The target is 7,8-dihydroneopterin aldolase from Chloroflexota: MKSKKSDLIFLEGMRFYAFHGNNVEERTSGQPFVVDLEAKIDLLAAGISDNLSDTVSYTHLYKVVKSEMEASPKSLLESVANSIAQKILDSYPIDEIKVRLKKTNPPIKGACLSGAGVEVVRVRTGHQDSAPAKPLLL

The starting binder is a nanobody, numbered sequentially along its chain: QVQLQESGGGLVQPGGSLRLSCAASGSSISDLRMGWYRQPPGKQREWVATIFVSGKTKYADSVKGRFAISRDNAKNTVYLQMNDLKPEDTAVYYCNAERFDGESWGQGTQVTVSS

The two are predicted to dock like this:
Amino acid sequence: MKSKKSDLIFLEGMRFYAFHGNNVEERTSGQPFVVDLEAKIDLLAAGISDNLSDTVSYTHLYKVVKSEMEASPKSLLESVANSIAQKILDSYPIDEIKVRLKKTNPPIKGACLSGAGVEVVRVRTGHQDSAPAKPLLL
Amino acid sequence: QVQLQESGGGLVQPGGSLRLSCAASGSSISDLRMGWYRQPPGKQREWVATIFVSGKTKYADSVKGRFAISRDNAKNTVYLQMNDLKPEDTAVYYCNAERFDGESWGQGTQVTVSS
């Protein structure tokens, strides 16, 4: 029977040293980050067939995260997390993705906390209900 | 900004085949999620098939097993091979490129499946 709950592929605790941040110290010295990822995709077909072609490799998902985290620094974690999410949705047949990105030692004076960050949820777009726009003229 | 132009539509008998092409210009499609949609007479446009940057594909249930989407990045072109065509496949077919920051559509090509 078809499951009513969303199946997930996940990666937890992906650690990177990177230079994202709004402060000069963050951009010049860098800091540790942790990324968590949950990708909603129906896993029933792969569970029956035992074929890799019926699923998405978490190794490939990790490589996308690594590439985006090690790219040119951004000021906002919202921008980094959004870029990870959108790149994955464009690359693989994933319905919805949650990306959690945090600084594990954020440069907040006097703060005593385990980390600070953002969590974004993105859903793959692709359904259109209207006629397309006219082609652009040269 | 990518510009898309479909070709290959026409009149075909039930059970026949057509191959649609979507030529892209202005920028490369190699990093884009590409798709085909169709608008049957008097109905809303509906999704047909998607090819992802990884090369993985998805299809609407109504065309699964009969249609195949593919891409040739060197020619900057996406294809839709349509086999075992049925009268309900009659529609204007549109090529689409999607990103988070916008989308591009072709002008459409008519496919008519009739005896």
């Amino acid at each position: 029977m078809k499951s009513k709950k969303s199946d997930l592929i996940f990666l937890e605790g992906m650690r990177f040293y990177a230079f994202h941040g709004n402060n000069v110290e963050e951009r010049t010295s860098g800091q540790p980050f942790v990324v968590d990822l949950e990708a909603k995709i129906d896993l029933l077909a792969a569970g029956i067939s035992d074929n890799l072609s019926d699923t998405v490799s978490y190794t490939h998902l990790y490589k996308v995260v690594k590439s985006e985290m090690e790219a040119s620094p951004k000021s906002l974690l919202e921008s980094v997390a959004n870029s990870i999410a959108q790149k994955i949705l464009d690359s693989y047949p994933i319905d919805e993705i949650k990306v959690r990105l945090k600084k594990t030692n954020p440069p907040i004076k006097g703060a005593c906390l385990s980390g600070a960050g953002v969590e974004v949820v993105r859903v793959r777009t692709g359904h259109q209900d209207s006629a397309p726009a006219k082609p652009l003229l040269l | 900004q990518v510009q898309l132009q479909e070709s290959g539509g026409g009149l075909v008998q039930p059970g026949g085949s057509l191959r649609l092409s979507c030529a892209a210009s202005g920028s490369s499609i190699s990093d884009l999620r590409m798709g085909w949609y169709r608008q049957p007479p008097g109905k809303q446009r509906e999704w047909v098939a998607t090819i992802f940057v990884s090369g993985k594909t998805k299809y609407a249930d109504s065309v699964k097993g009969r249609f195949a989407i593919s891409r040739d990045n060197a020619k900057n072109t996406v294809y839709l091979q349509m086999n075992d065509l049925k009268p309900e496949d009659t529609a204007v077919y549109y090529c689409n490129a999607e990103r988070f920051d916008g989308e591009s559509w072709g002008q459409g090509t008519q496919v008519t499946v009739s005896s």

All structures and effects here are computed rather than measured, with each effect drawn from a comparison of predicted interfaces.

Candidate 1 puts F52M/V53N into CDR2 of the starting binder. How does it compare?

Result: It is predicted to bind far worse. In the starting binder, F52 lies against target residues D90, S91, Y92, P93 and R124, while V53 touches the target's D90 and S91 and makes a backbone-to-backbone hydrogen bond with D90. The candidate has no reliable placement on the target. Losing a flat aromatic ring and a small nonpolar neighbour may undo this patch, though the two effects cannot be separated.

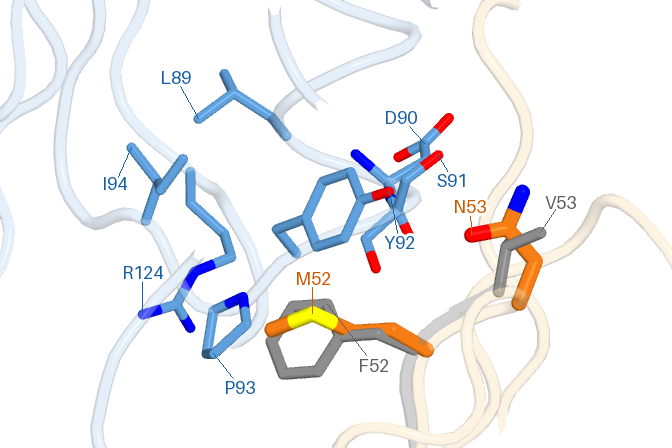
F52M/V53N is overlaid on the earlier pose near target D90 to P93 and R124, with old side chains gray, new ones orange and target residues blue. In every panel, a dashed line is a polar contact in that particular model; the text counts only contacts that most of the models share.

What does R33L/E103N do to the starting binder?

Result: The pair brings a large predicted loss. In CDR1, R33 forms a salt bridge with target D90 and hydrogen bonds to both the side chain and backbone of target T125, despite lying near the like charge of target R124. Leucine can supply none of these bonds, and no dependable pose emerges. Binder E103 has no stable contact to lose, so R33L is the likelier cause.

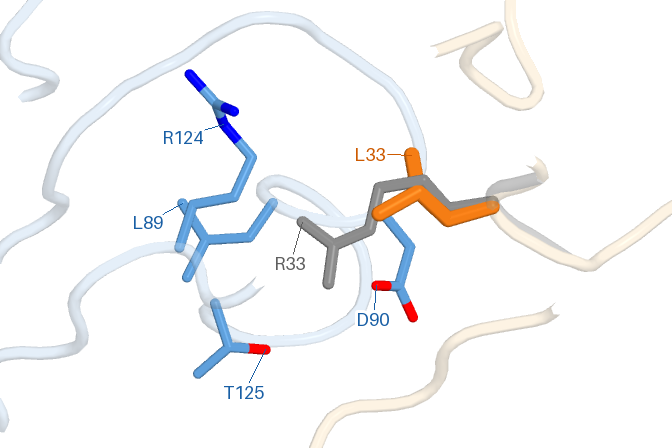
R33L is overlaid on the earlier pose beside target L89, D90, R124 and T125.

Candidate 3 changes CDR3 with F100D/D101E. What follows?

Result: It is predicted to bind better and becomes the current lead. F100 rests against target Q86, whereas D100 hydrogen bonds to target T125. A carboxylate may suit these polar surroundings better than a phenyl ring does. Binder position 101 holds no steady contact before or after, so its share is unknown. Both mutations carry forward.

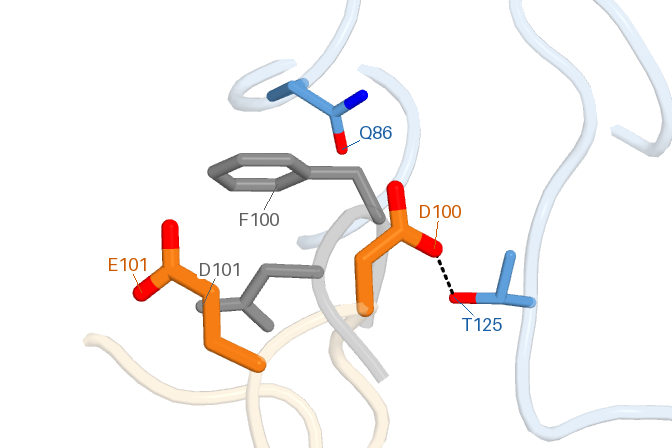
F100D/D101E is shown with target Q86 and T125.

How does the current lead respond to K58R/E98I?

Result: These mutations are predicted to be deleterious. In the lead, K58 touches target P93 and forms a salt bridge with target D95. R58 keeps only the P93 contact, so preserving the charge does not preserve the bridge. E98 sits against target G126, while I98 merely grazes target D90 and T125. The binder also shifts, and its R33 loses a hydrogen bond to the backbone of target L89.

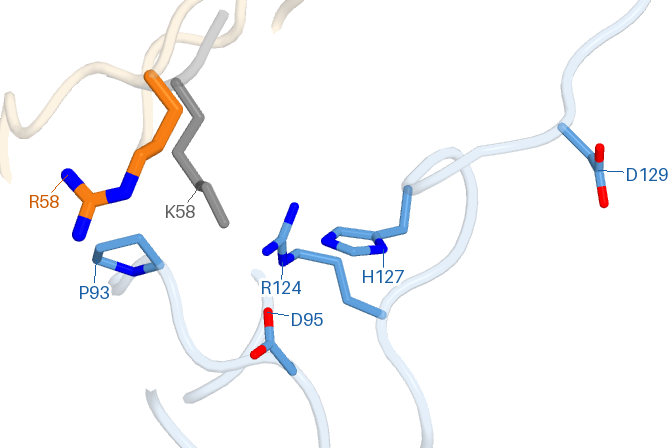
K58R is shown among target P93, D95 and R124.

Candidate 5 introduces F52Y/S54L. What is the effect?

Result: Predicted binding falls sharply, and the binder finds no convincing pose. The lead's S54 touches target Y92 and hydrogen bonds to the backbone of target S91 through both its own backbone and its hydroxyl. Leucine removes that hydroxyl and adds bulk, while tyrosine adds a polar tip to the ring at binder position 52. Either might disturb a close fit.

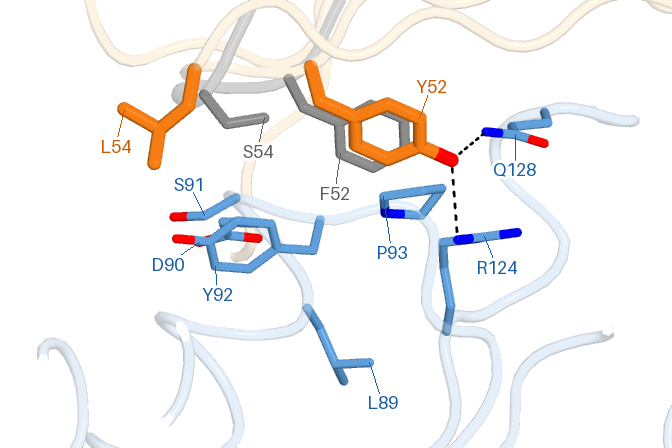
F52Y/S54L is shown near target S91, Y92, P93 and R124.

What happens with R33N/V53T?

Result: This candidate is predicted to bind much worse, and its placement is uncertain. The lead's R33 reaches the backbones of target L89 and T125 as well as the charge of target D90. Asparagine is probably too short for that span and cannot form the salt bridge. Threonine keeps the shape of the binder's V53 but makes it more polar, at a cost that cannot be judged separately.

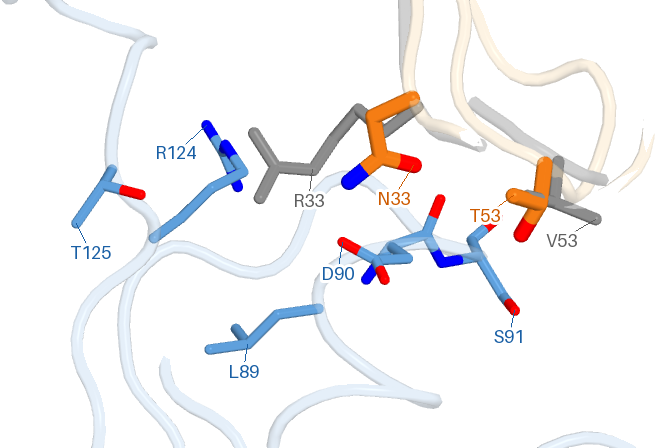
R33N/V53T is overlaid on the earlier pose beside target L89, D90, S91, R124 and T125.

Candidate 7 carries R33Y/D100N. How does it fare?

Result: A large loss is predicted, with no trustworthy pose. Tyrosine is long and can donate a hydrogen bond, but it lacks the charge that pairs R33 with target D90. Asparagine could in principle keep D100's bond to target T125. Leucine, asparagine and tyrosine at binder position 33 all accompany large losses, which suggests that arginine matters, although each comes with a second mutation.

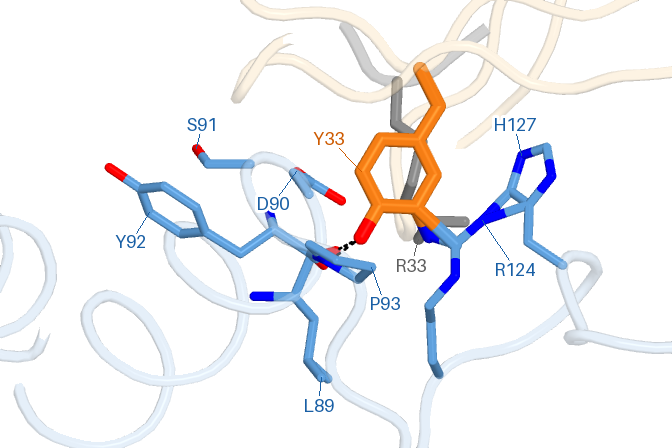
R33Y is shown with target L89, D90 and R124.

What does E98R/D100G do in CDR3?

Result: It gives a predicted gain, and the current lead now carries R98, G100 and E101. Where E98 only rests on target G126, R98 lies against target T125 and hydrogen bonds to it. Binder position 100 gives up its own bond to T125, and the backbone of G100 bonds to target D90 instead. Glycine's flexibility may allow this approach, and removing two negative charges may help near an acidic residue. The pair comes out ahead even though the binder's R33 loses its bond to the T125 backbone.

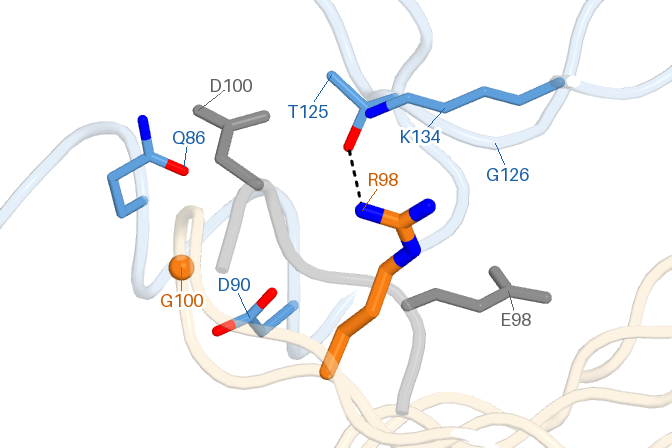
E98R/D100G is shown near target Q86, D90, T125 and G126, with the old binder overlaid on the new pose.

Candidate 9 adds V53Y/E101D to this lead. What is the outcome?

Result: It is predicted to bind far worse. Y53 retains the backbone hydrogen bond to target D90 and the contact with target S91, but loses valine's packing against D90. Binder residue 101 only brushes target Q86, whether glutamate or aspartate. The ring may fit poorly where valine sits, though these modest changes do not explain so large a drop.

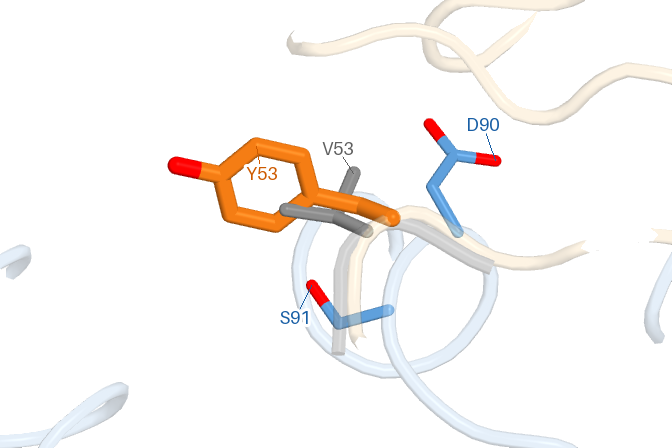
V53Y is shown beside target D90 and S91.

And if the combination is V53Y/E101S?

Result: Again the predicted loss is large. Here Y53 touches target K87, D90 and S91, keeps the backbone bond and adds another hydrogen bond to D90, while S101 has no lasting contact. More contacts evidently need not mean a better design. V53Y is the shared suspect in these two candidates, but both also remove the binder's E101.

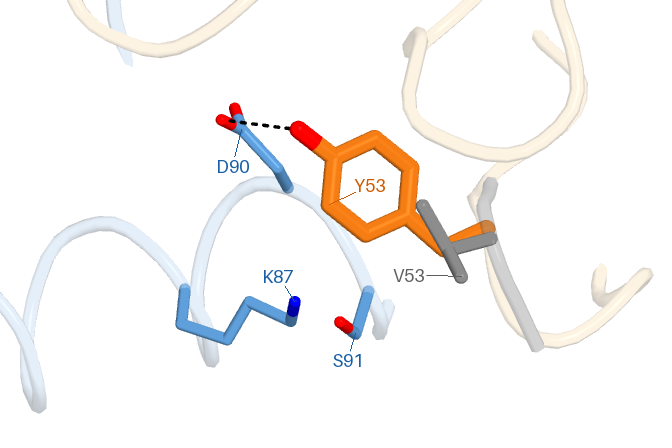
V53Y is shown beside target K87, D90 and S91.

Candidate 11 makes the mutations S54T/G100L. How does it compare with the current lead?

Result: The pair is predicted to be strongly deleterious, and no pose can be relied on. Threonine keeps a hydroxyl but adds a branch where S54 meets target S91 and Y92. Leucine restricts the backbone that G100 uses to bond to target D90. Crowding at either site is plausible.

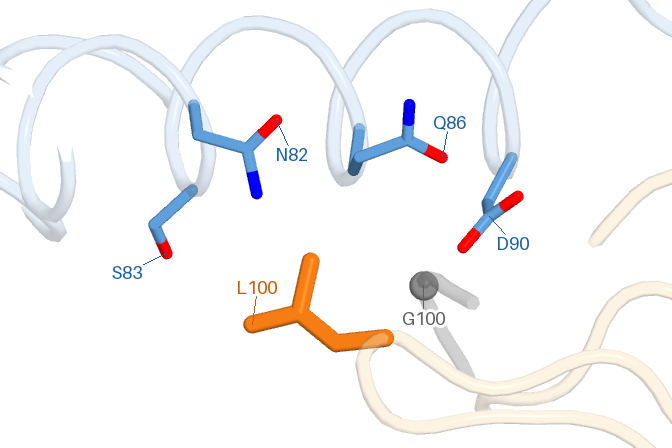
G100L is shown near target N82, S83, Q86 and D90.

What comes of G100R/E101P?

Result: Predicted binding is much worse. R100 replaces glycine's backbone bond with a salt bridge to target D90 and lies along target Q86 and K87, while P101 makes no steady contact. The pose moves, so that the binder's V53 no longer packs against target D90, nor its R98 against target T125. The new bridge appears not to repay that rearrangement, which the rigid proline could also cause.

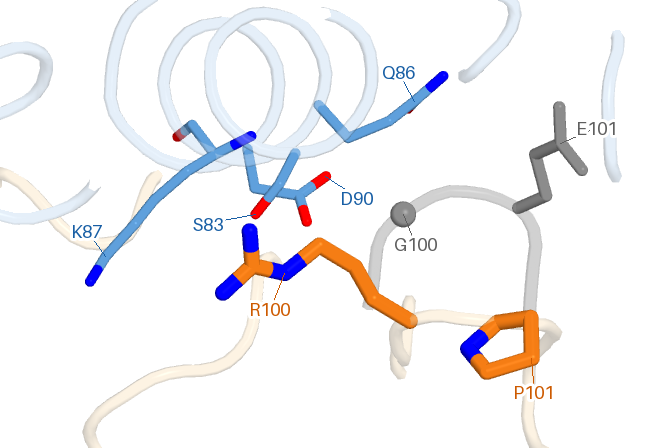
G100R/E101P is shown with target S83, Q86, K87 and D90.

Candidate 13 brings V53L/S54I to CDR2. What changes?

Result: It is predicted to bind worse. L53 reproduces valine's contacts with target D90 and S91. I54 keeps the backbone-to-backbone bond to target S91 and still touches target Y92, but lacks serine's hydroxyl bond. Farther away, the binder's R98 stops packing against target T125. The missing bond could matter, or the larger side chains could alter how the loop sits.

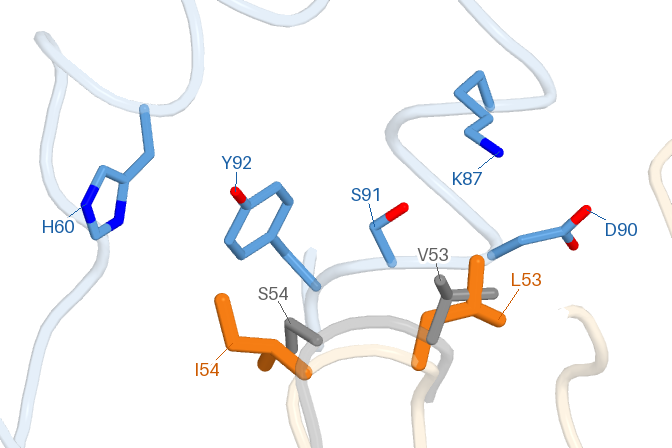
V53L/S54I is shown near target K87, D90, S91 and Y92.

How does the current lead take F52H/G100R?

Result: A large predicted loss follows, without a credible pose. Histidine offers a smaller, more polar ring to the patch that F52 covers, from target D90 to P93 and R124. Arginine again displaces the glycine whose backbone bonds to target D90. Both positions have featured in earlier losses, so neither can be singled out.

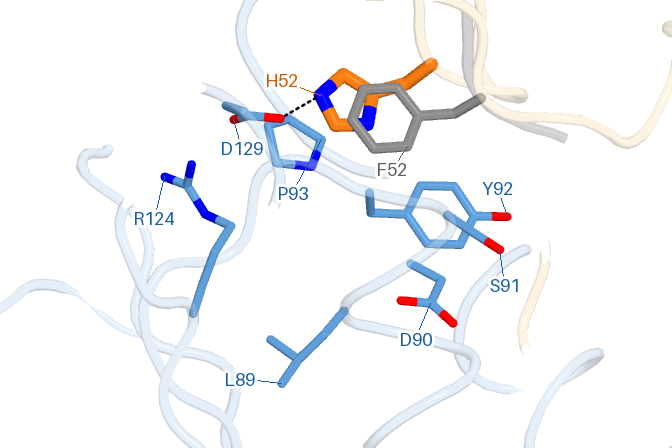
F52H is shown with target D90 to P93 and R124.

Candidate 15 combines F52W/V53N. What is the effect?

Result: It is predicted to bind far worse. W52 covers the same target residues as phenylalanine and adds hydrogen bonds to the backbones of target L89 and Y92. N53 keeps the backbone bond to target D90 and gains a bond to target S91, but stops packing on D90. The binder's R33 regains its bond to the target T125 backbone. However, two salt bridges vanish, from binder R33 to target D90 and from binder K58 to target D95, and these may outweigh the new hydrogen bonds.

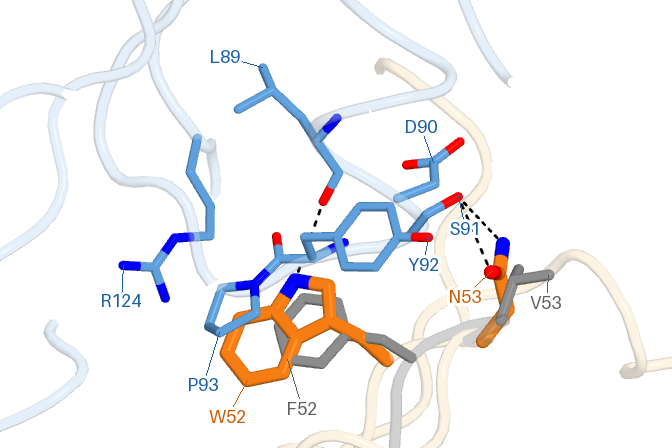
F52W/V53N is shown among target L89 to P93 and R124.

What does S54A/K56Y do to the current lead?

Result: The pair is predicted to be beneficial, and this candidate takes the lead. A54 loses the hydroxyl bond but keeps the backbone bond to target S91 and packs against target S91 and Y92. That hydroxyl is therefore dispensable here, making size a likelier problem for the earlier replacements. Y56 gives up lysine's bond to the backbone of target S53, keeps the one to target T55, and adds target Y92 to its contacts with target V56 and P93. An aromatic ring plausibly suits this largely nonpolar patch. The pose shifts and the binder's R33 recovers its bond to the target T125 backbone, so the gain cannot be assigned to one mutation.

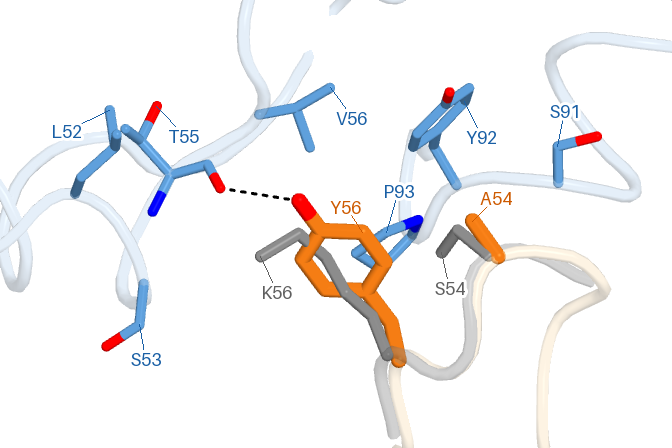
S54A/K56Y is shown near target S53, T55, V56, S91, Y92 and P93.

This candidate is the best overall. It carries S54A/K56Y/E98R/F100G/D101E relative to the start, has a confidently modelled interface and is predicted to bind far better than the starting binder.

Its sequence is: QVQLQESGGGLVQPGGSLRLSCAASGSSISDLRMGWYRQPPGKQREWVATIFVAGYTKYADSVKGRFAISRDNAKNTVYLQMNDLKPEDTAVYYCNARRGEGESWGQGTQVTVSS

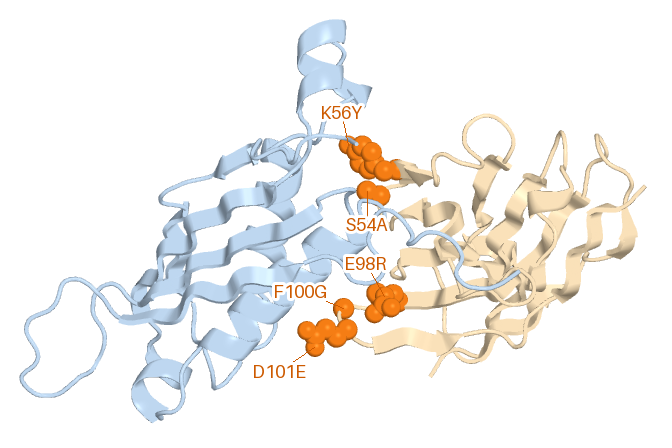
The whole final complex is shown with the target pale blue, the binder pale orange and side chains that differ from the start as orange spheres.

The predictions favor a binder that fits closely around the target's D90 to P93 stretch and reaches across to its T125. On the binder, they favor arginine at 33 to pair with target D90, and phenylalanine at 52 to cover that stretch and target R124. Compact residues at 53 and 54, valine and alanine in the best design, bring the CDR2 backbone against that of target D90 and S91. Tyrosine at 56 covers target V56, Y92 and P93, and lysine at 58 also rests on P93. In CDR3, the preferred combination has arginine at 98 bonding to target T125 and glycine at 100 offering its backbone to target D90.

The predictions argue against replacing the binder's R33 or F52, enlarging its residues 53 or 54, making 53 polar, or putting a bulky side chain at 100. Extra hydrogen bonds or salt bridges are not favored when established contacts are lost along the way. Because every candidate changes two residues, these preferences describe combinations more securely than single mutations.